The target is the Stage 0 sporulation protein A homolog from Eubacteriales.

Target sequence: MLKRKPVVLLIEDNENVNAANRQLLEREGYTVRIARSIAEAKRHTTGEEKVALLDIDLPDSDGLSFLPELCHLTDAVLVLSGNKEAAAMAVEGGAQGFIGKPYRLDELCRKVRTLVEPENAATAGRTQACQILPAFQQTKR

Starting nanobody, numbered sequentially along the chain: DVQLQESGGGLVQAGGSLRLSCAASGSILSFKRLGWWRQAPGKEREFVARIKNLVPRSLADSVKGRFTISIDSAENTLALQMNRLKPEDTAVYYCFAAGDRAYWGQGTQVTVSS

Structure prediction before any mutation:
């Protein structure tokens, strides 16, 4: 039985960041889709996405408010931000992880792999105690 | 190839109940994520309820205590029991099933009158 490549959604407006991350993740065996805004992500997120990488530093400013919907549509959400204070808000909002900018590419790959692979993710999830926290909804603007 | 068909929508007075069903042409137990979303006129689609990996259930805060999501494996359906309905629950309700692929139903209208 042919298995489809896992789909990773990049929600990021910076073209150079998207090009670098797409190249990296495609080499790791993923199908990569890009949305350059929250509005584009809302229109194009299909529910097939195994991991969404959500850059909350986007210009349309709805990144954290979109997080609960994204967590319900996809298997996992990783939040990216240059603001470390956002890490606690992202986890409380339901994200499975946070990547601070600037980040190392091997860190990105490792975190995505952990969330995509069901058997390894289940084992890692038991040690991570991952959860979705409703407190994120209280930070919605 | 998998088709989802919602049923059970309609017009109901506030305080009333409706039960939505979603029939699947393929095995509903094969999907890792099953759920209900809704969209009111002029609003963005919003999450209502989800079953993930057949065990944990999640409900939107606005429907907790009023709505229940369940699977009837014998009938191969996903159900949404909606109690104590409010006018703000008025929307088109969509069934959602995802694994390697994702499928959405065409929707069923729920209208709650004052």
């Amino acid at each position: 039985m042919l298995k489809r490549k896992p789909v990773v959604l990049l929600i990021e407006d910076n073209e150079n960041v998207n090009a670098a991350n797409r190249q990296l993740l495609e080499r790791e065996g993923y199908t990569v889709r890009i949305a350059r805004s929250i509005a584009e992500a809302k229109r194009h997120t299909t529910g097939e996405e195994k991991v969404a990488l959500l850059d909350i530093d986007l210009p349309d400013s709805d990144g954290l408010s979109f997080l609960p919907e994204l967590c319900h549509l996809t298997d996992a959400v990783l939040v990216l931000s240059g603001n470390k204070e956002a890490a606690a808000m992202a986890v409380e909002g339901g994200a499975q992880g946070f990547i601070g900018k600037p980040y190392r590419l091997d860190e990105l790959c490792r975190k995505v792999r952990t969330l995509v692979e069901p058997e390894n993710a289940a084992t890692a999830g038991r040690t991570q105690a991952c959860q979705i926290l409703p407190a994120f909804q209280q930070t919605k603007r | 190839d998998v088709q989802l068909q919602e049923s059970g929508g309609g017009l109901v007075q506030a305080g009333g109940s409706l039960r939505l069903s979603c029939a699947a042409s393929g095995s509903i137990l094969s999907f890792k994520r099953l759920g209900w979303w809704r969209q009111a006129p002029g609003k963005e689609r919003e999450f209502v309820a989800r079953i993930k990996n057949l065990v944990p259930r999640s409900l939107a805060d606005s429907v907790k205590g009023r709505f229940t999501i369940s699977i009837d494996s014998a009938e191969n359906t996903l159900a949404l029991q909606m109690n104590r309905l409010k006018p703000e629950d008025t929307a088109v309700y969509y069934c959602f099933a995802a694994g390697d692929r994702a499928y959405w139903g065409q929707g069923t209208q729920v209208t709650v009158s004052s």

All structures and binding effects described here are computed predictions, and none has been measured in an experiment.

Q: What does K32R/R50K/R57T, spanning CDR1 and CDR2, do to the starting nanobody?

A: The variant ranks higher and becomes the parent, on which the next substitutions are made. R32 gains a salt bridge to target D75, though it remains near the like charge of target K50. Binder position 50 trades a hydrogen bond to the target's C71 backbone for bonding and packing with H72. Position 57 has no stable contact either way. The three contributions cannot be separated here.

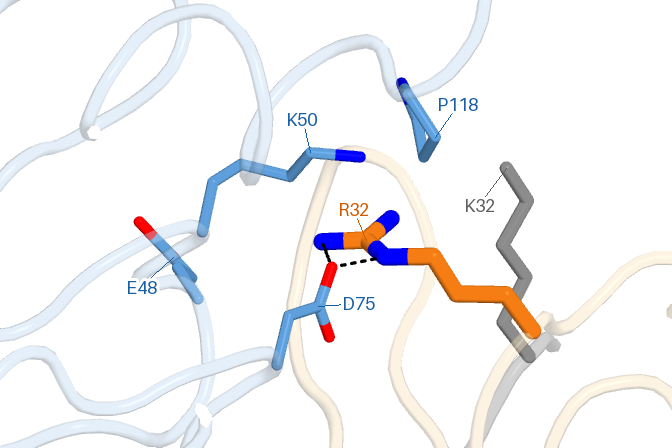
K32R near target E48, K50 and D75, with the old side chain in gray, the new one in orange and target residues in blue. Only one of the repeated predictions is pictured each time, with dashes for its possible hydrogen bonds; the text counts only contacts that most of the models share.

Q: How does R33Q, in CDR1, fare?

A: It ranks far lower, so the parent stays. R33 forms a salt bridge with target D75 and hydrogen bonds to the backbone of G47 and L73. With glutamine, the nanobody cannot be placed reliably. A shorter, neutral side chain probably cannot hold this network together.

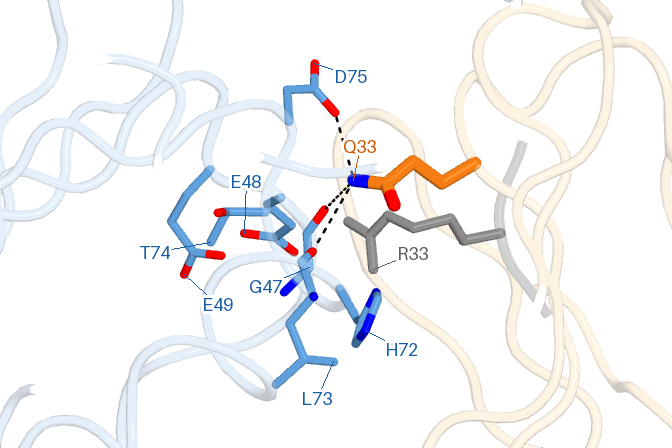
R33Q among target G47, L73, T74 and D75.

Q: What happens with A102G in CDR3?

A: This variant ranks higher and is carried forward. Alanine rests against target G47 and E48, whereas glycine makes a backbone hydrogen bond to E48. Removing the methyl group may let the loop settle more comfortably against the target.

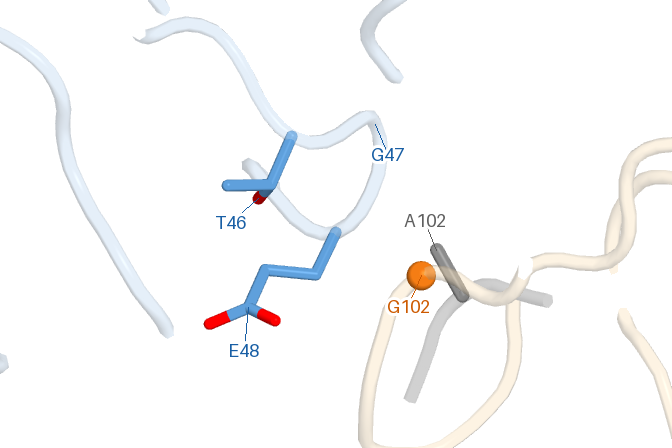
A102G beside target T46, G47 and E48.

Q: What is the effect of L54G in CDR2?

A: The ranking is about the same, and the parent keeps leucine. Neither residue makes a lasting contact with the target, which probably explains the tolerance.

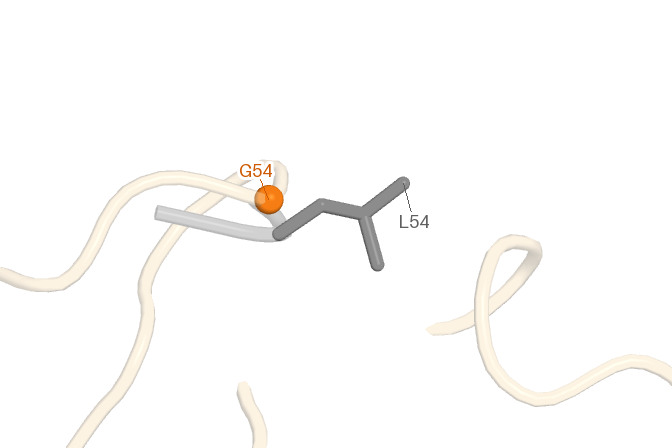
L54G, with no target residue near enough to draw.

Q: How does R101G, in CDR3, compare with the parent?

A: It ranks about level and is not adopted. R101 lies against target R4, bringing two positive charges together, while glycine only grazes R4 and E48. Lost packing and relieved repulsion may cancel out.

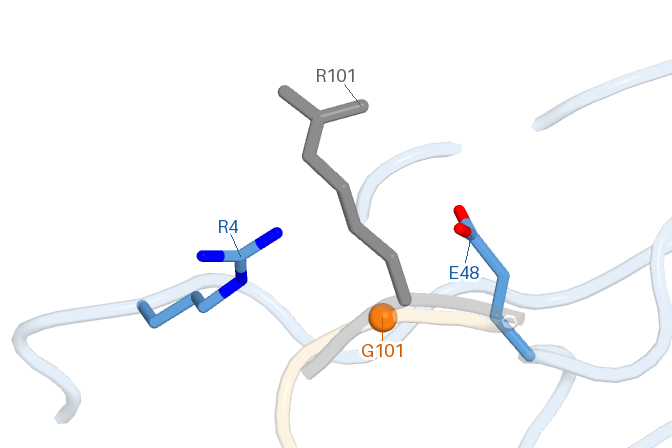
R101G beside target R4 and E48.

Q: What comes of F96L in CDR3?

A: Leucine ranks higher, giving a new parent. Phenylalanine sits against target G47, and leucine makes only light contact with T46 and G47. The contacts do not explain the gain, although a smaller hydrophobic group may fit more easily beside this target loop.

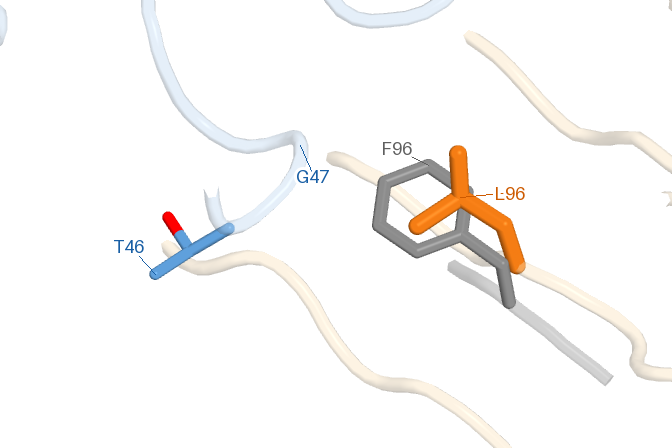
F96L next to target T46 and G47.

Q: What if K50R restores the original arginine in CDR2?

A: The variant ranks far lower, and lysine stays. The hydrogen bond to target H72 gives way to one with the C71 backbone. Elsewhere, binder R32 loses the bond it makes to the target's E48 backbone in the parent. Since the charge is unchanged, arginine's greater bulk or different bonding geometry is the likely problem.

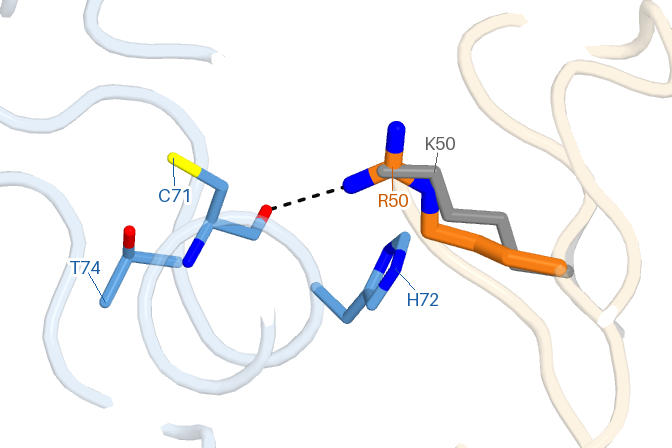
K50R near target C71, H72 and T74.

Q: Where does R32N, in CDR1, place the design?

A: It ranks far lower and is dropped. R32 bonds to the target's E48 backbone, lies against target K50 and forms a salt bridge with D75. Asparagine manages only a hydrogen bond to D75. Arginine's reach and charge seem to outweigh any repulsion from the nearby target lysine.

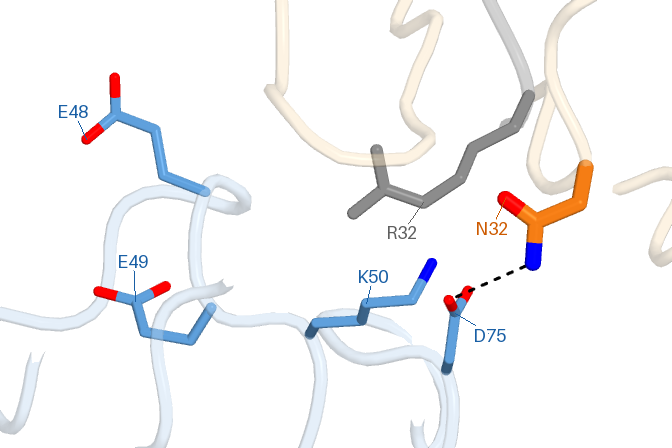
R32N near target E48, K50 and D75.

Q: How does R32K/D100N/R101N, across CDR1 and CDR3, turn out?

A: This combination ranks far lower, leaving the parent in place. No dependable binding arrangement emerges. In the parent, R32 engages target E48 and D75, while D100 and R101 rest against target R4. Lysine keeps the charge at position 32 but lacks arginine's broad hydrogen-bonding group. That may matter, though the CDR3 substitutions could also be responsible.

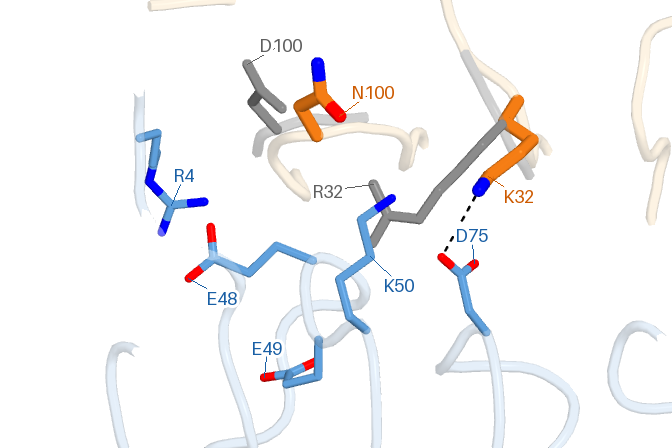
R32K and D100N with target R4, E48, K50 and D75.

Q: What does R32Q/R33N/G102Y do in the same two loops?

A: It ranks far lower and is set aside. Its position on the target is uncertain. Both arginines that pair with target D75 become neutral, and a large ring replaces the glycine beside target E48. Lost attraction and crowding are both plausible causes.

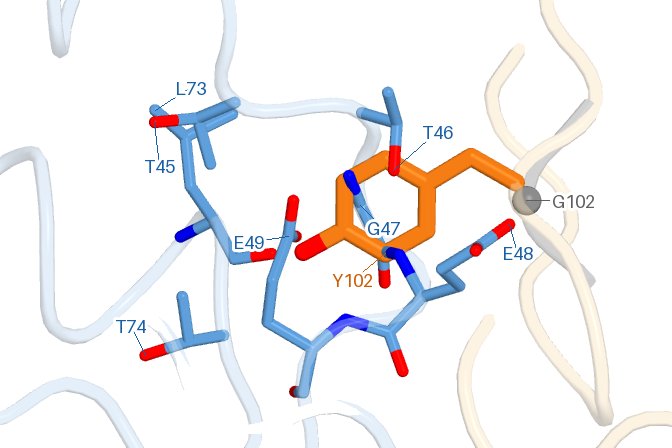
G102Y laid onto the parent's pose, near target T46, G47, E48 and L73.

Q: What about R33Y alone, in CDR1?

A: Tyrosine ranks far lower, so R33 remains. As with glutamine, the complex cannot be modelled with confidence. Tyrosine is large and can form hydrogen bonds, but it cannot replace the salt bridge to target D75, suggesting that size and polarity are not enough here.

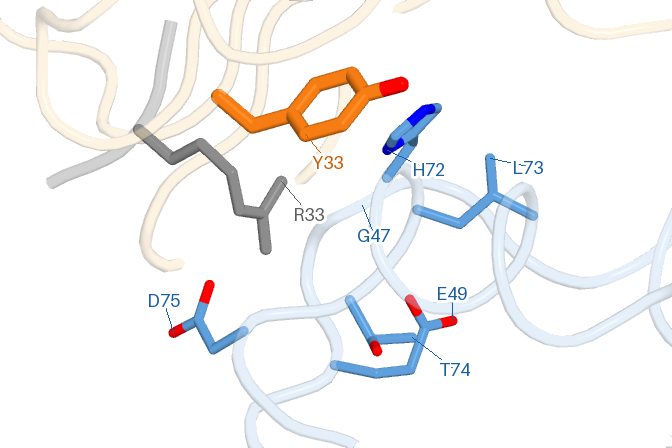
R33Y among target G47, L73, T74 and D75.

Q: How does R32L/R33L/K52F, in CDR1 and CDR2, compare?

A: The variant ranks far lower and is not kept. It has no well-defined placement. All three original residues engage target D75, the arginines through salt bridges and K52 through a hydrogen bond to its backbone. Hydrophobic side chains can supply neither interaction and probably suit this acidic spot poorly.

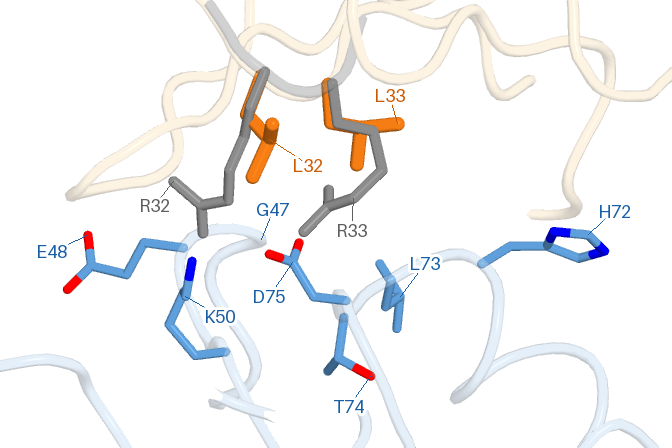
R32L and R33L laid onto the parent's pose, near target G47, E48, L73 and D75.

Q: What follows from K50R/P56D/G102A, in CDR2 and CDR3?

A: It ranks lower, and the parent is retained. R50 only brushes target H72, and A102 returns to packing against target G47 and E48 without glycine's backbone bond. Position 56 makes no stable contact before or after. Binder R45 gains a bond to the target's T45 backbone, and binder E44 is no longer near the like charge of target E69. However, R32 loses its bond to target E48, and D100 its contact with target R4. The two reversions probably contribute, given their effects when tested singly.

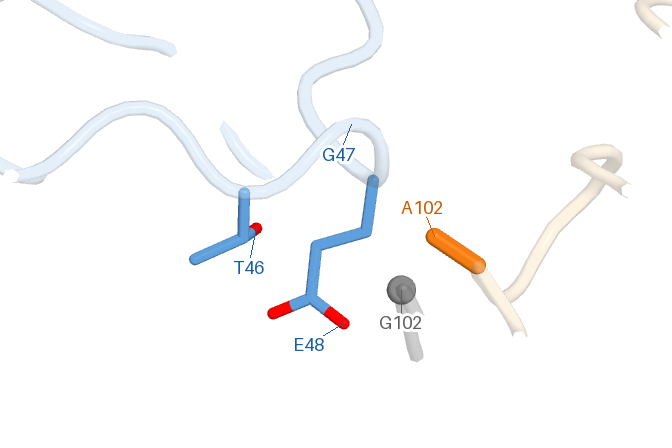
G102A beside target T46, G47 and E48.

Q: How does R32N/D100Q/R101L, in CDR1 and CDR3, fare?

A: Ranking far lower, it is discarded. No trustworthy pose is predicted. R32N was already very costly alone and could be enough to explain this, so the effect of changing the two residues beside target R4 remains unclear.

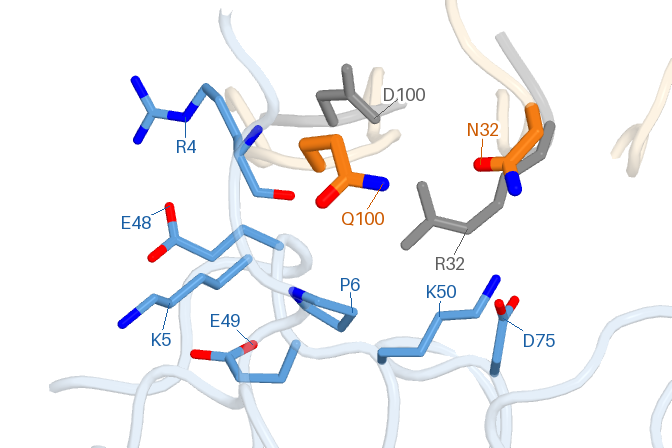
R32N and D100Q with target R4, E48, K50 and D75.

Q: What happens with K52H/L54G/R101G, in CDR2 and CDR3?

A: The variant ranks higher and becomes the parent. H52 lies against target D75, replacing lysine's hydrogen bond to that residue's backbone. G54 has no stable contact, and G101 removes a positive charge beside target R4. Binder G102 loses its bond to target E48, so that bond appears dispensable. L54G and R101G each made little difference on an earlier parent, which points to K52H or a combined effect, but histidine is not tested alone.

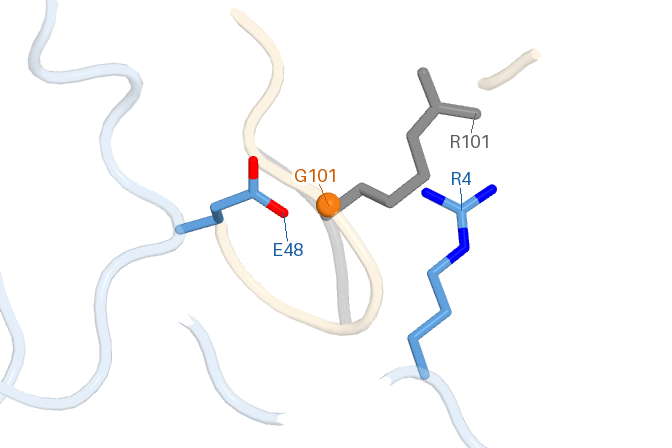
R101G near target R4 and E48.

Q: What does D100W/G101N/G102D do to CDR3?

A: It ranks far lower, and the parent stands. The nanobody's placement becomes uncertain. Tryptophan replaces an aspartate that sits against target R4, while D102 adds bulk and negative charge where glycine lies near target E48. Crowding or repulsion could be responsible, but no single substitution can be blamed.

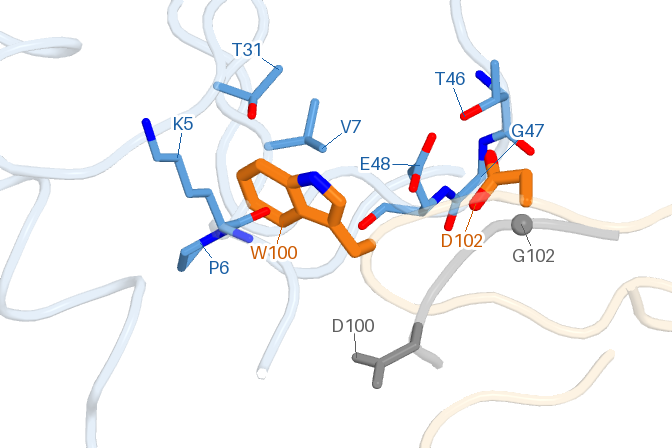
D100W and G102D laid onto the parent's pose, near target K5, P6, G47 and E48.

The best design overall carries K32R/R50K/K52H/L54G/R57T/F96L/R101G/A102G. It ranks far higher than the starting nanobody, and its interface is predicted with confidence.

Final sequence: DVQLQESGGGLVQAGGSLRLSCAASGSILSFRRLGWWRQAPGKEREFVAKIHNGVPTSLADSVKGRFTISIDSAENTLALQMNRLKPEDTAVYYCLAAGDGGYWGQGTQVTVSS

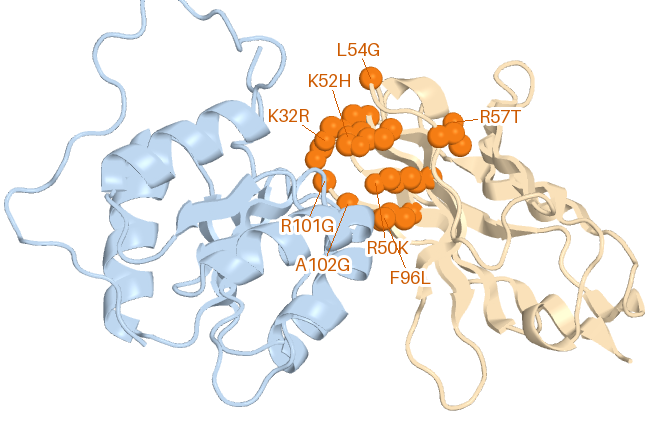
The final complex, with the target in pale blue, the binder in pale orange and side chains that differ from the start as orange spheres.

Against this target, the predictions favor arginines at binder positions 32 and 33. Both form salt bridges with target D75, and between them they bond to the backbone of G47, E48 and L73. Binder position 50 favors lysine, which in the final design bonds to target H72 and the C71 backbone. In CDR3, smaller residues are preferred beside the target's T46 to E48 loop: leucine over phenylalanine at 96, and glycine over alanine at 102.

The unchanged framework aromatics W37, F47 and W104 cover the target helix at E69, H72 and L73, and binder E44 pairs with target K42, though none of these is tested by substitution. Binder H52 against target D75, and D100 and G101 near target R4, fit the best design without being shown to help individually.

The predictions argue against neutral residues at 32 or 33 and arginine at 50. Bulky or acidic residues at 102 also look unfavorable, although that evidence comes only from combined substitutions.